The target was a type II toxin-antitoxin system RelE/ParE family toxin from Bacteroidota.

Target sequence: MANSTSFTSTLSSRAQKEITQAWGWYEERQQGLGDRFVKEIIARIHKIEQSPDRHPTRYRYYKETPVPVFPFLIIYRINKRKRTVRIVSIFHTSLNPRKKY

Starting nanobody (VHH), numbered sequentially along the chain: EVQLLESGGGLVQPGGSLRLSCAASGRTLIIKSMAWFRQAPGKERELVSEIKFGGKTNYADSVKGRFTISRDNSKNTLYLQMNSLKPEDTAVYYCNARIYRVSGDANYWGQGTLVTVSS

Co-folded model of the target and the binder:
């Protein structure tokens, strides 16, 4: 399934909680919208895995990329030696930027 | 890619209790739902209980009030607390997980754990 040269990703506990909370909020607004949100995140994580250095470094070693359609950023770090990506946060763009990290 | 590992089965007397565990491991896990199924000899596999994304649970009528499903999201682990066990609960219990994918969800199954309820 995955390309053998691709990076592999893990989600932090913070990112997992943020996804679950946002999913619930969107499902309350419209049935199925939370599922769409989760699938956009997964699609974006797959693109990160294919080219993790593609996105700009915003603060030291953290990188960010927007989630399509939804007002969130994926904040992540790369371990080039292990070829892994750590998804640190799924951050809502209207929140205080000091809370990103 | 994703592996499910069940544990906690065994032999127990009627009226007894067991707790099953299922640990999910693998790349990029965002689990949509997890469930326990069981299959007794000569019978079809049946749903015992399910816990969905967001925490909503379902139970087969035959186990309501006796079994409790729960999930530890930090460990990607599913539990089934089985109380007031009856001989009719004897079966191989299978863990099932549906995992979000971009196009279609993926289903994974464990290898099962045997529960025997006998005097």
């Amino acid at each position: 399934m995955a390309n053998s040269t691709s990076f592999t990703s893990t989600l932090s506990s913070r990112a997992q909680k943020e996804i679950t909370q946002a999913w619930g909020w969107y499902e309350e607004r419209q049935q199925g919208l939370g599922d769409r949100f989760v699938k956009e995140i997964i699609a974006r994580i797959h693109k990160i895995e294919q080219s993790p250095d593609r996105h700009p470094t915003r603060y030291r070693y953290y990188k960010e990329t927007p989630v399509p359609v939804f007002p969130f950023l994926i904040i992540y770090r790369i371990n080039k030696r292990k070829r892994t990506v750590r998804i640190v946060s799924i951050f809502h763009t209207s929140l205080n930027p000091r809370k990103k990290y | 890619e994703v592996q499910l590992l069940e544990s906690g089965g065994g032999l127990v007397q009627p009226g007894g209790s067991l707790r099953l565990s299922c640990a999910a491991s693998g790349r990029t896990l965002i689990i949509k739902s997890m469930a326990w199924f069981r299959q007794a000899p000569g019978k079809e596999r049946e749903l015992v209980s399910e816990i969905k994304f967001g925490g909503k649970t379902n139970y087969a009528d035959s186990v309501k009030g006796r079994f409790t499903i729960s999930r530890d999201n930090s460990k990607n682990t599913l539990y089934l607390q089985m109380n007031s066990l009856k001989p009719e609960d004897t079966a191989v219990y299978y863990c099932n997980a549906r995992i979000y994918r971009v196009s279609g969800d993926a289903n994974y199954w464990g290898q099962g754990t045997l529960v025997t309820v006998s005097s």

The structures and binding effects described here, however plausible, were computed rather than measured.

## Step 1: Tyr100Val

In the starting design, which served as the first reference, Tyr100 in CDR3 hydrogen-bonded to the target's Asp35 and lay against Asp35, Val38, Lys39 and Ile42 along a helix. With valine in its place, the nanobody was predicted to bind far worse. No reliable bound arrangement emerged, so the new contacts were unknown, but valine was probably too short to cover this stretch of helix. Tyrosine stayed.

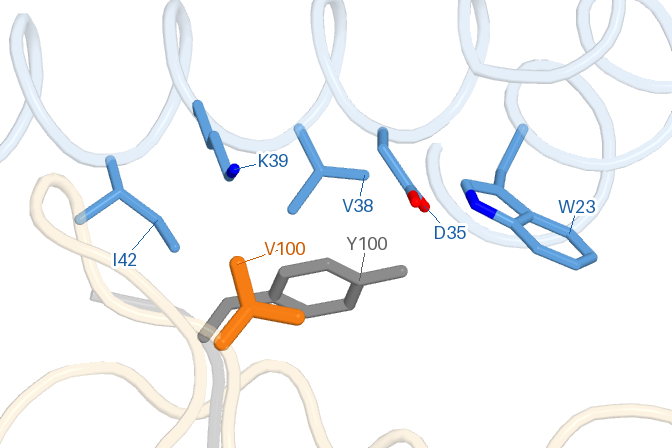
Tyr100Val beside target Asp35, Val38, Lys39 and Ile42, with the old side chain gray, the new one orange and target residues blue. Only one of the repeated predictions is pictured each time, with dashes for its possible hydrogen bonds; only those that persist from model to model count as bonds in the text.

## Step 2: Thr28Leu

Thr28 in CDR1 made hydrogen bonds to the backbone of Ser9, in a target strand. Changing it to leucine left predicted binding about the same. Leu28 gave up those bonds and rested on the target's Ile45, while the binder's Tyr100 lost touch with target Ile42. The new nonpolar contact may have offset these losses. The reference was unchanged.

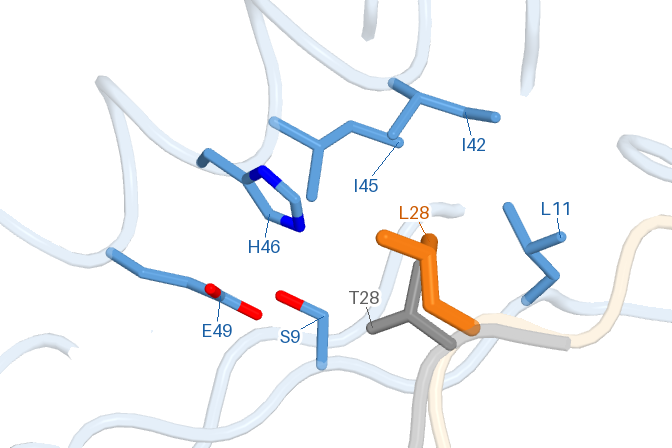
Thr28Leu with target Ser9, Ile42 and Ile45.

## Step 3: Phe53Trp

Phe53 in CDR2 sat against Thr20 and Trp23 on a target helix and was enlarged to tryptophan. The variant was predicted to bind far worse and was set aside. Trp53 touched the same residues, so the contacts did not explain the loss, although the larger ring may have been hard to accommodate.

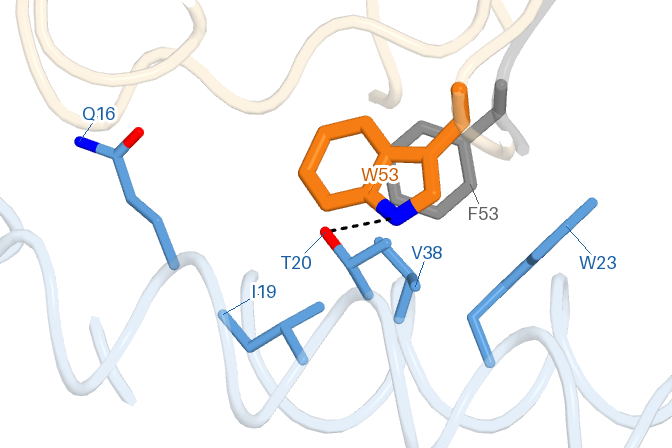
Phe53Trp with target Ile19, Thr20 and Trp23.

## Step 4: Lys32His

Histidine replaced Lys32 in CDR1, which had formed a salt bridge with the target's Asp35. The prediction was for worse binding. His32 only grazed Asp35, and a new hydrogen bond from the binder's Thr28 to target Ser9 evidently did not compensate. Shorter than lysine and mostly uncharged at neutral pH, histidine was probably a poor partner for the carboxylate. Lysine was retained.

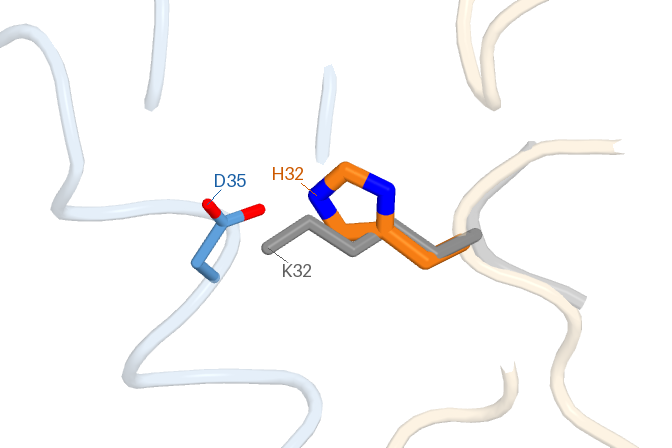
Lys32His opposite target Asp35.

## Step 5: Phe53Leu

The binder's Phe53, lying on target Thr20 and Trp23, was changed to leucine. This design was predicted to bind better and became the reference. Leu53 kept only the contact with Trp23, but Leu29 in CDR1 now reached the target's Ser9, Thr10 and Ile42, while Val102 in CDR3 left target Ala43. A smaller hydrophobic side chain may have let the nanobody settle with CDR1 closer to the surface, so that the benefit arose away from the changed position.

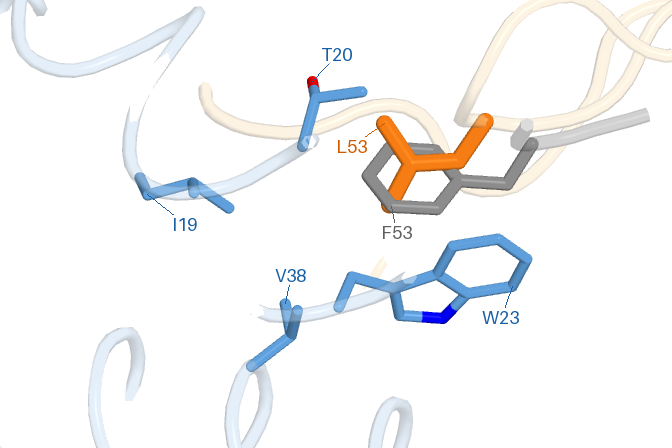
Phe53Leu with target Ile19, Thr20 and Trp23.

## Step 6: Tyr100His

Histidine was tried in place of the binder's Tyr100, which hydrogen-bonded to target Asp35 and covered the helix from there to Ile42. Binding was predicted to be far worse, and the change was dropped. The complex could not be modelled with confidence. A ring alone was apparently insufficient, perhaps because imidazole is too small and polar for the surface around target Val38.

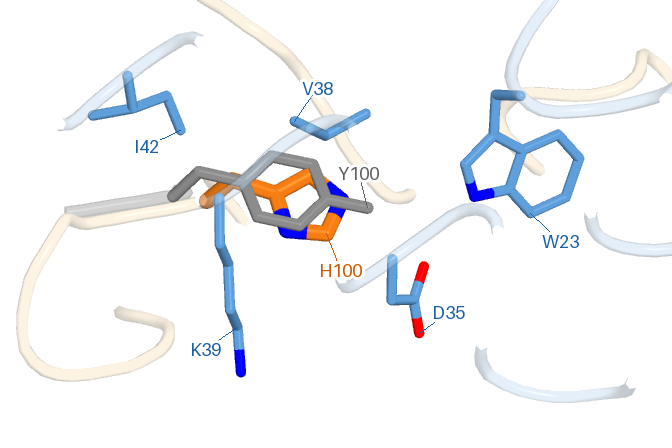
Tyr100His with target Asp35, Val38, Lys39 and Ile42.

## Step 7: Ile30Gly

Ile30 in CDR1 occupied a hydrophobic patch formed by the target's Leu11, Ile19, Val38 and Ile42. When it became glycine, the nanobody was predicted to bind far worse. Gly30 scarcely reached Ile42. The binder's Leu29 also lost target Ser9 and Thr10, and its Val102 lost target Ile42. Removing the side chain probably left a void and loosened the neighbouring contacts. The reference kept isoleucine.

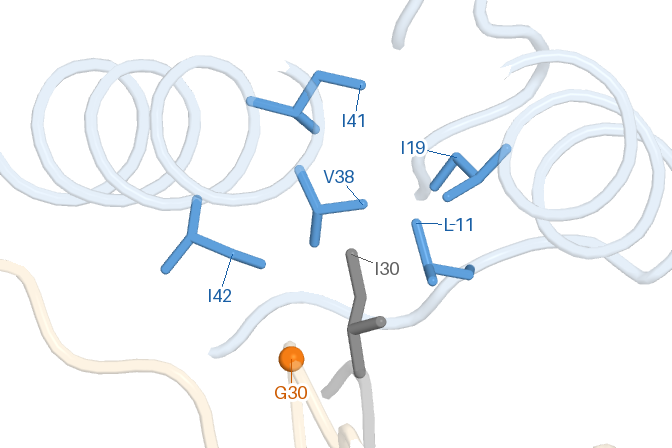
Ile30Gly among target Leu11, Ile19, Val38 and Ile42.

## Step 8: Arg27Asp

Arg27 in CDR1 formed a salt bridge with the target's Glu49, and aspartate reversed its charge. The variant was predicted to bind about as well as the reference. Asp27 lay against target Thr8, and the binder's Thr28 gained a backbone hydrogen bond with target Ser9, a hydrogen bond to Glu49 and contact with Ile45. Meanwhile the binder's Leu29 lost target Ser9, Thr10 and Ile42. The loop seemed to have traded one set of interactions for a comparable one. The change was not carried forward.

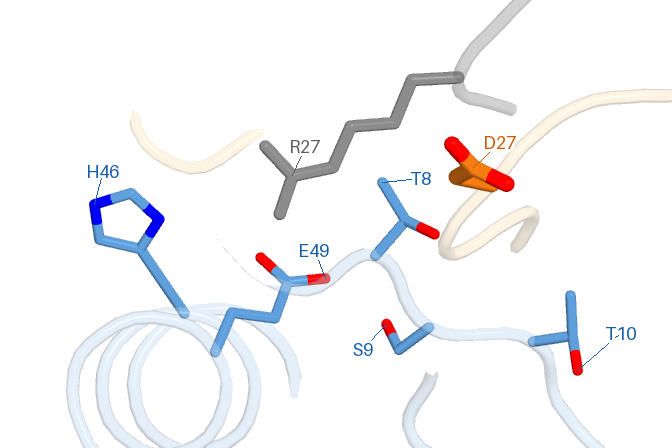
Arg27Asp with target Thr8, Ser9 and Glu49.

## Step 9: Lys32Glu

The binder's Lys32, paired with target Asp35, was changed to glutamate. Worse binding was predicted, and lysine stayed. Glu32 placed a negative charge close to Asp35, probably turning attraction into repulsion. Elsewhere in the binder, Tyr100 gained a hydrogen bond to target Trp23 and Val102 reached target Ala43, but Leu29 lost target Ser9 and Thr10. Together with the histidine result, this suggested a preference for positive charge at position 32.

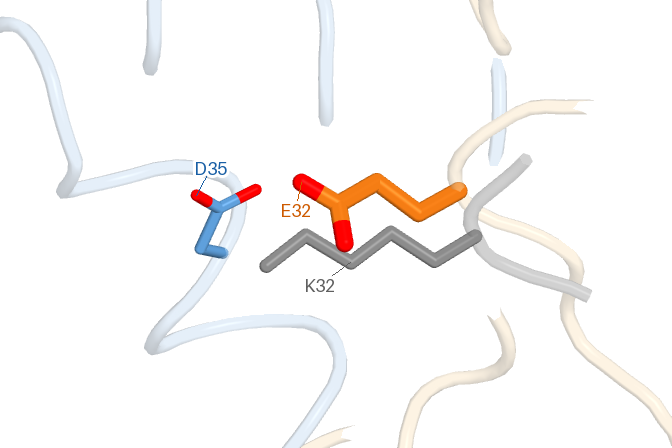
Lys32Glu opposite target Asp35.

## Step 10: Leu53Asn and Gly54Ala

In CDR2, Leu53, which rested on target Trp23, became asparagine, and Gly54, which only brushed target Thr20, became alanine. The pair was predicted to bind worse, and neither change was kept. Both new residues touched Trp23, but the binder's Leu29 lost target Ser9, Thr10 and Ile42. A polar amide may have suited the indole less than leucine did, or the added methyl group may have shifted the loop; the effects could not be separated.

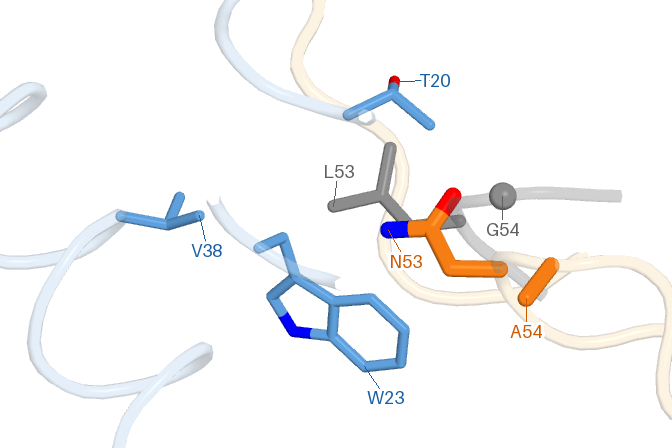
Leu53Asn and Gly54Ala with target Thr20, Trp23 and Val38.

## Step 11: Ile30Val

The binder's Ile30, in contact with target Leu11, Ile19, Val38 and Ile42, was shortened by one carbon to valine. The result was predicted to bind better and became the reference, now carrying Leu53 and Val30. Valine no longer reached Leu11 but held the rest of the patch, and the binder's Tyr100 gained a hydrogen bond to target Trp23. Considered alongside glycine, this suggested that the patch needed a hydrophobic side chain but accommodated the more compact one more easily.

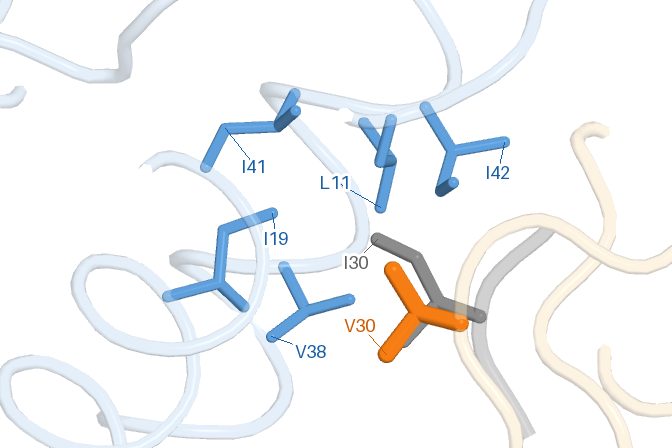
Ile30Val among target Leu11, Ile19, Val38 and Ile42.

## Step 12: Tyr100Pro and Asp105Ser

In CDR3, Tyr100 now hydrogen-bonded to target Trp23 and Asp35 and lay on Asp35, Val38 and Lys39, whereas Asp105 made only marginal contact with target Lys39. With proline and serine at these respective positions, the design was predicted to bind far worse and was discarded. It yielded no dependable model of the complex. Loss of the tyrosine was the likelier cause, given the earlier changes there, but a contribution from Ser105 could not be excluded.

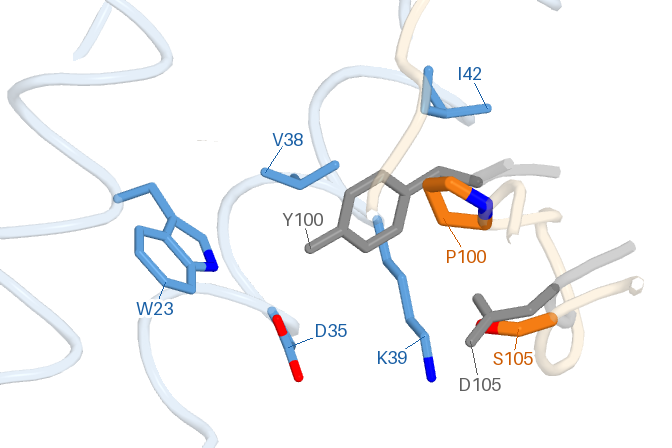
Tyr100Pro and Asp105Ser with target Trp23, Asp35, Val38 and Lys39.

## Step 13: Val102Pro

Proline replaced Val102 in CDR3, which touched the target's Ile42 and His46. Predicted binding was essentially unchanged. Pro102 kept the same partners, and the binder's Tyr100 regained contact with target Ile42. The proline ring apparently offered much the same small nonpolar surface as valine. The reference remained as it was.

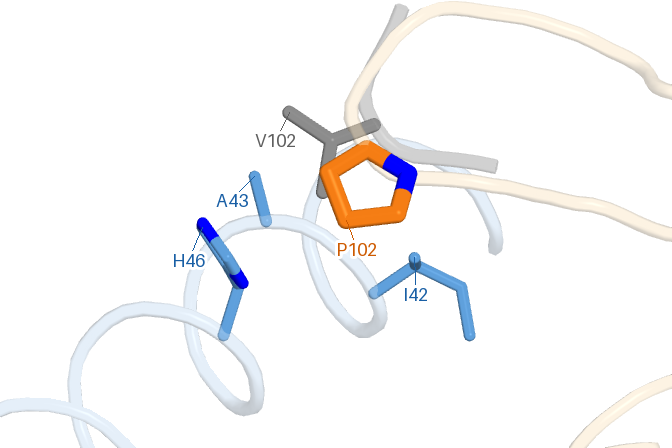
Val102Pro with target Ile42, Ala43 and His46.

## Step 14: Gly54Thr and Tyr100Phe

The binder's Gly54, at the fringe of target Thr20 and Trp23, became threonine, while its Tyr100, hydrogen-bonded to target Trp23 and Asp35, became phenylalanine. This combination was predicted to bind worse and was not adopted.

Thr54 leaned on Trp23, and Phe100 covered target Asp35, Val38, Lys39 and Ile42 without the hydrogen bonds. The binder's Leu29 lost target Thr10 and Ile42, and its Val102 exchanged target His46 for Ala43. The missing hydroxyl was a plausible cause, but so was the loss of glycine, which this variant shared with that of step 10.

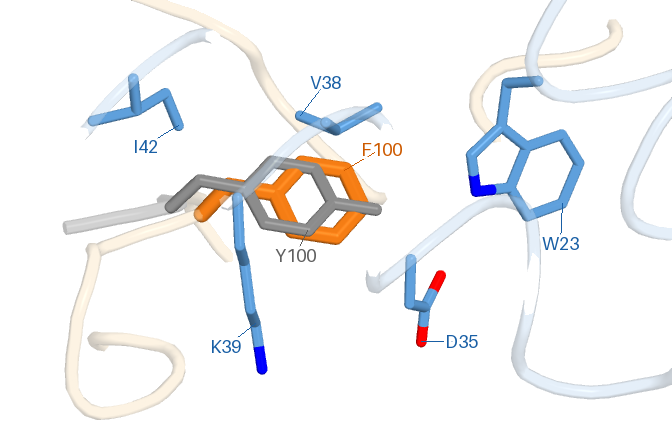
Tyr100Phe with target Trp23, Asp35, Val38, Lys39 and Ile42.

## Step 15: Leu29Val

Leu29 in CDR1 bridged the target's strand, at Ser9, Thr10 and Leu11, and its helix, at Ile42 and Ile45. Substituting valine gave a design predicted to bind far worse. Val29 retained only a glancing contact with Leu11, and the binder's Val102 moved from target His46 to Ala43. Valine probably lacked the reach to span strand and helix, even though it had suited the adjacent position. Leucine was retained.

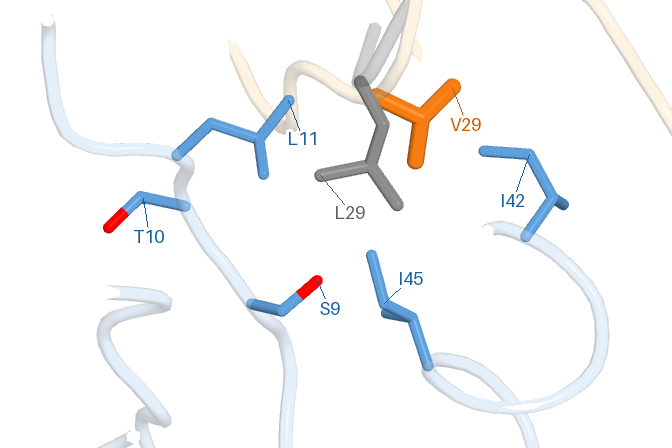
Leu29Val with target Ser9, Thr10, Leu11, Ile42 and Ile45.

## Step 16: Tyr100Trp

Tryptophan took the place of the binder's Tyr100, which hydrogen-bonded to target Trp23 and Asp35 and lay over Asp35, Val38 and Lys39. The nanobody was predicted to bind worse, so tyrosine stayed. Trp100 covered the same residues but made neither hydrogen bond. Across the variants at this position, a large aromatic ring appeared to preserve the binding mode, with tyrosine's hydroxyl probably adding a polar match that the others lacked.

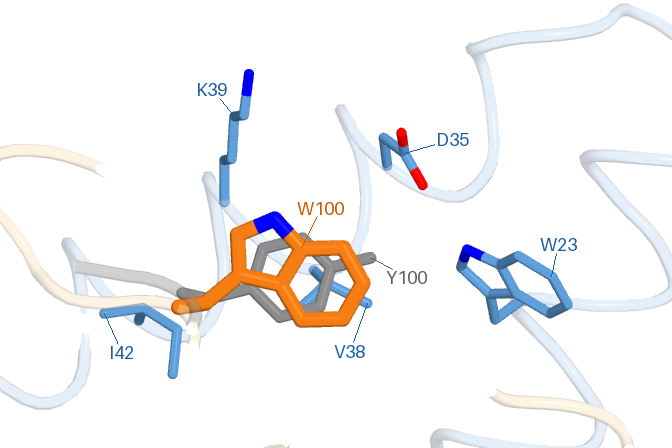
Tyr100Trp with target Trp23, Asp35, Val38 and Lys39.

## Step 17: Thr28Ile and Val102Pro

Thr28 in CDR1, by now without a persistent target contact, became isoleucine, and Val102 in CDR3, resting on target Ile42 and His46, became proline. The design was predicted to bind better, and both changes entered the reference.

Ile28 likewise found no lasting partner, and Pro102 kept valine's contacts. The binder's Tyr100 gained target Ile42 but lost its hydrogen bond to Trp23, and the binder's Lys32 came near the like charge of target Lys39. These contacts did not explain the gain. Because proline alone had been neutral, Ile28 presumably contributed, by itself or together with Pro102, perhaps through loop conformation.

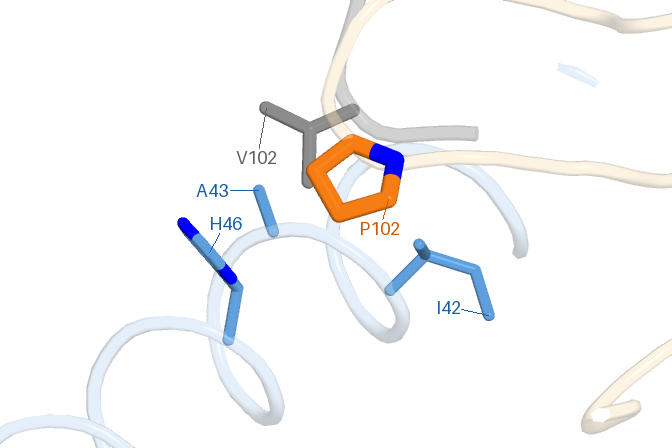
Val102Pro beside target Ile42, Ala43 and His46.

## The resulting design and the target's preferences

The best design combined Thr28Ile, Ile30Val, Phe53Leu and Val102Pro. It was predicted to bind far better than the starting nanobody, and its interface was modelled with confidence.

Final sequence: EVQLLESGGGLVQPGGSLRLSCAASGRILVIKSMAWFRQAPGKERELVSEIKLGGKTNYADSVKGRFTISRDNSKNTLYLQMNSLKPEDTAVYYCNARIYRPSGDANYWGQGTLVTVSS

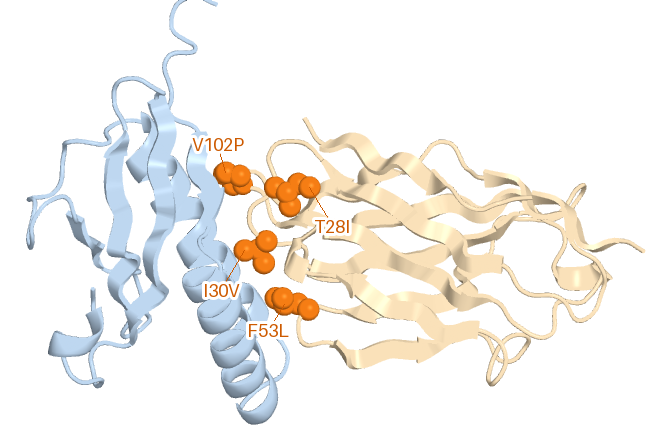
The whole final complex, with the target pale blue, the binder pale orange and the side chains that differ from the start as orange spheres.

The predictions favored a hydrophobic interface built from carefully sized side chains. Binder position 29 called for leucine's reach between the target's strand and helix, position 30 for a compact valine against target Ile19, Val38 and Ile42, and position 53 for leucine rather than an aromatic ring against target Thr20 and Trp23. The target's Asp35 was best served by a hydrogen bond from Tyr100, whose ring also covered the helix, and a salt bridge from Lys32.

Binder positions 27, 28 and 102 were more tolerant. The salt bridge from Arg27 to target Glu49 could be traded for other contacts, and Ile28 and Pro102 were favored as a pair. The predictions argued against replacing Tyr100, shortening Leu29, removing the side chain at position 30, enlarging position 53 to tryptophan, and removing or reversing the charge at position 32. Keeping Gly54 also appeared prudent, although it was never changed alone.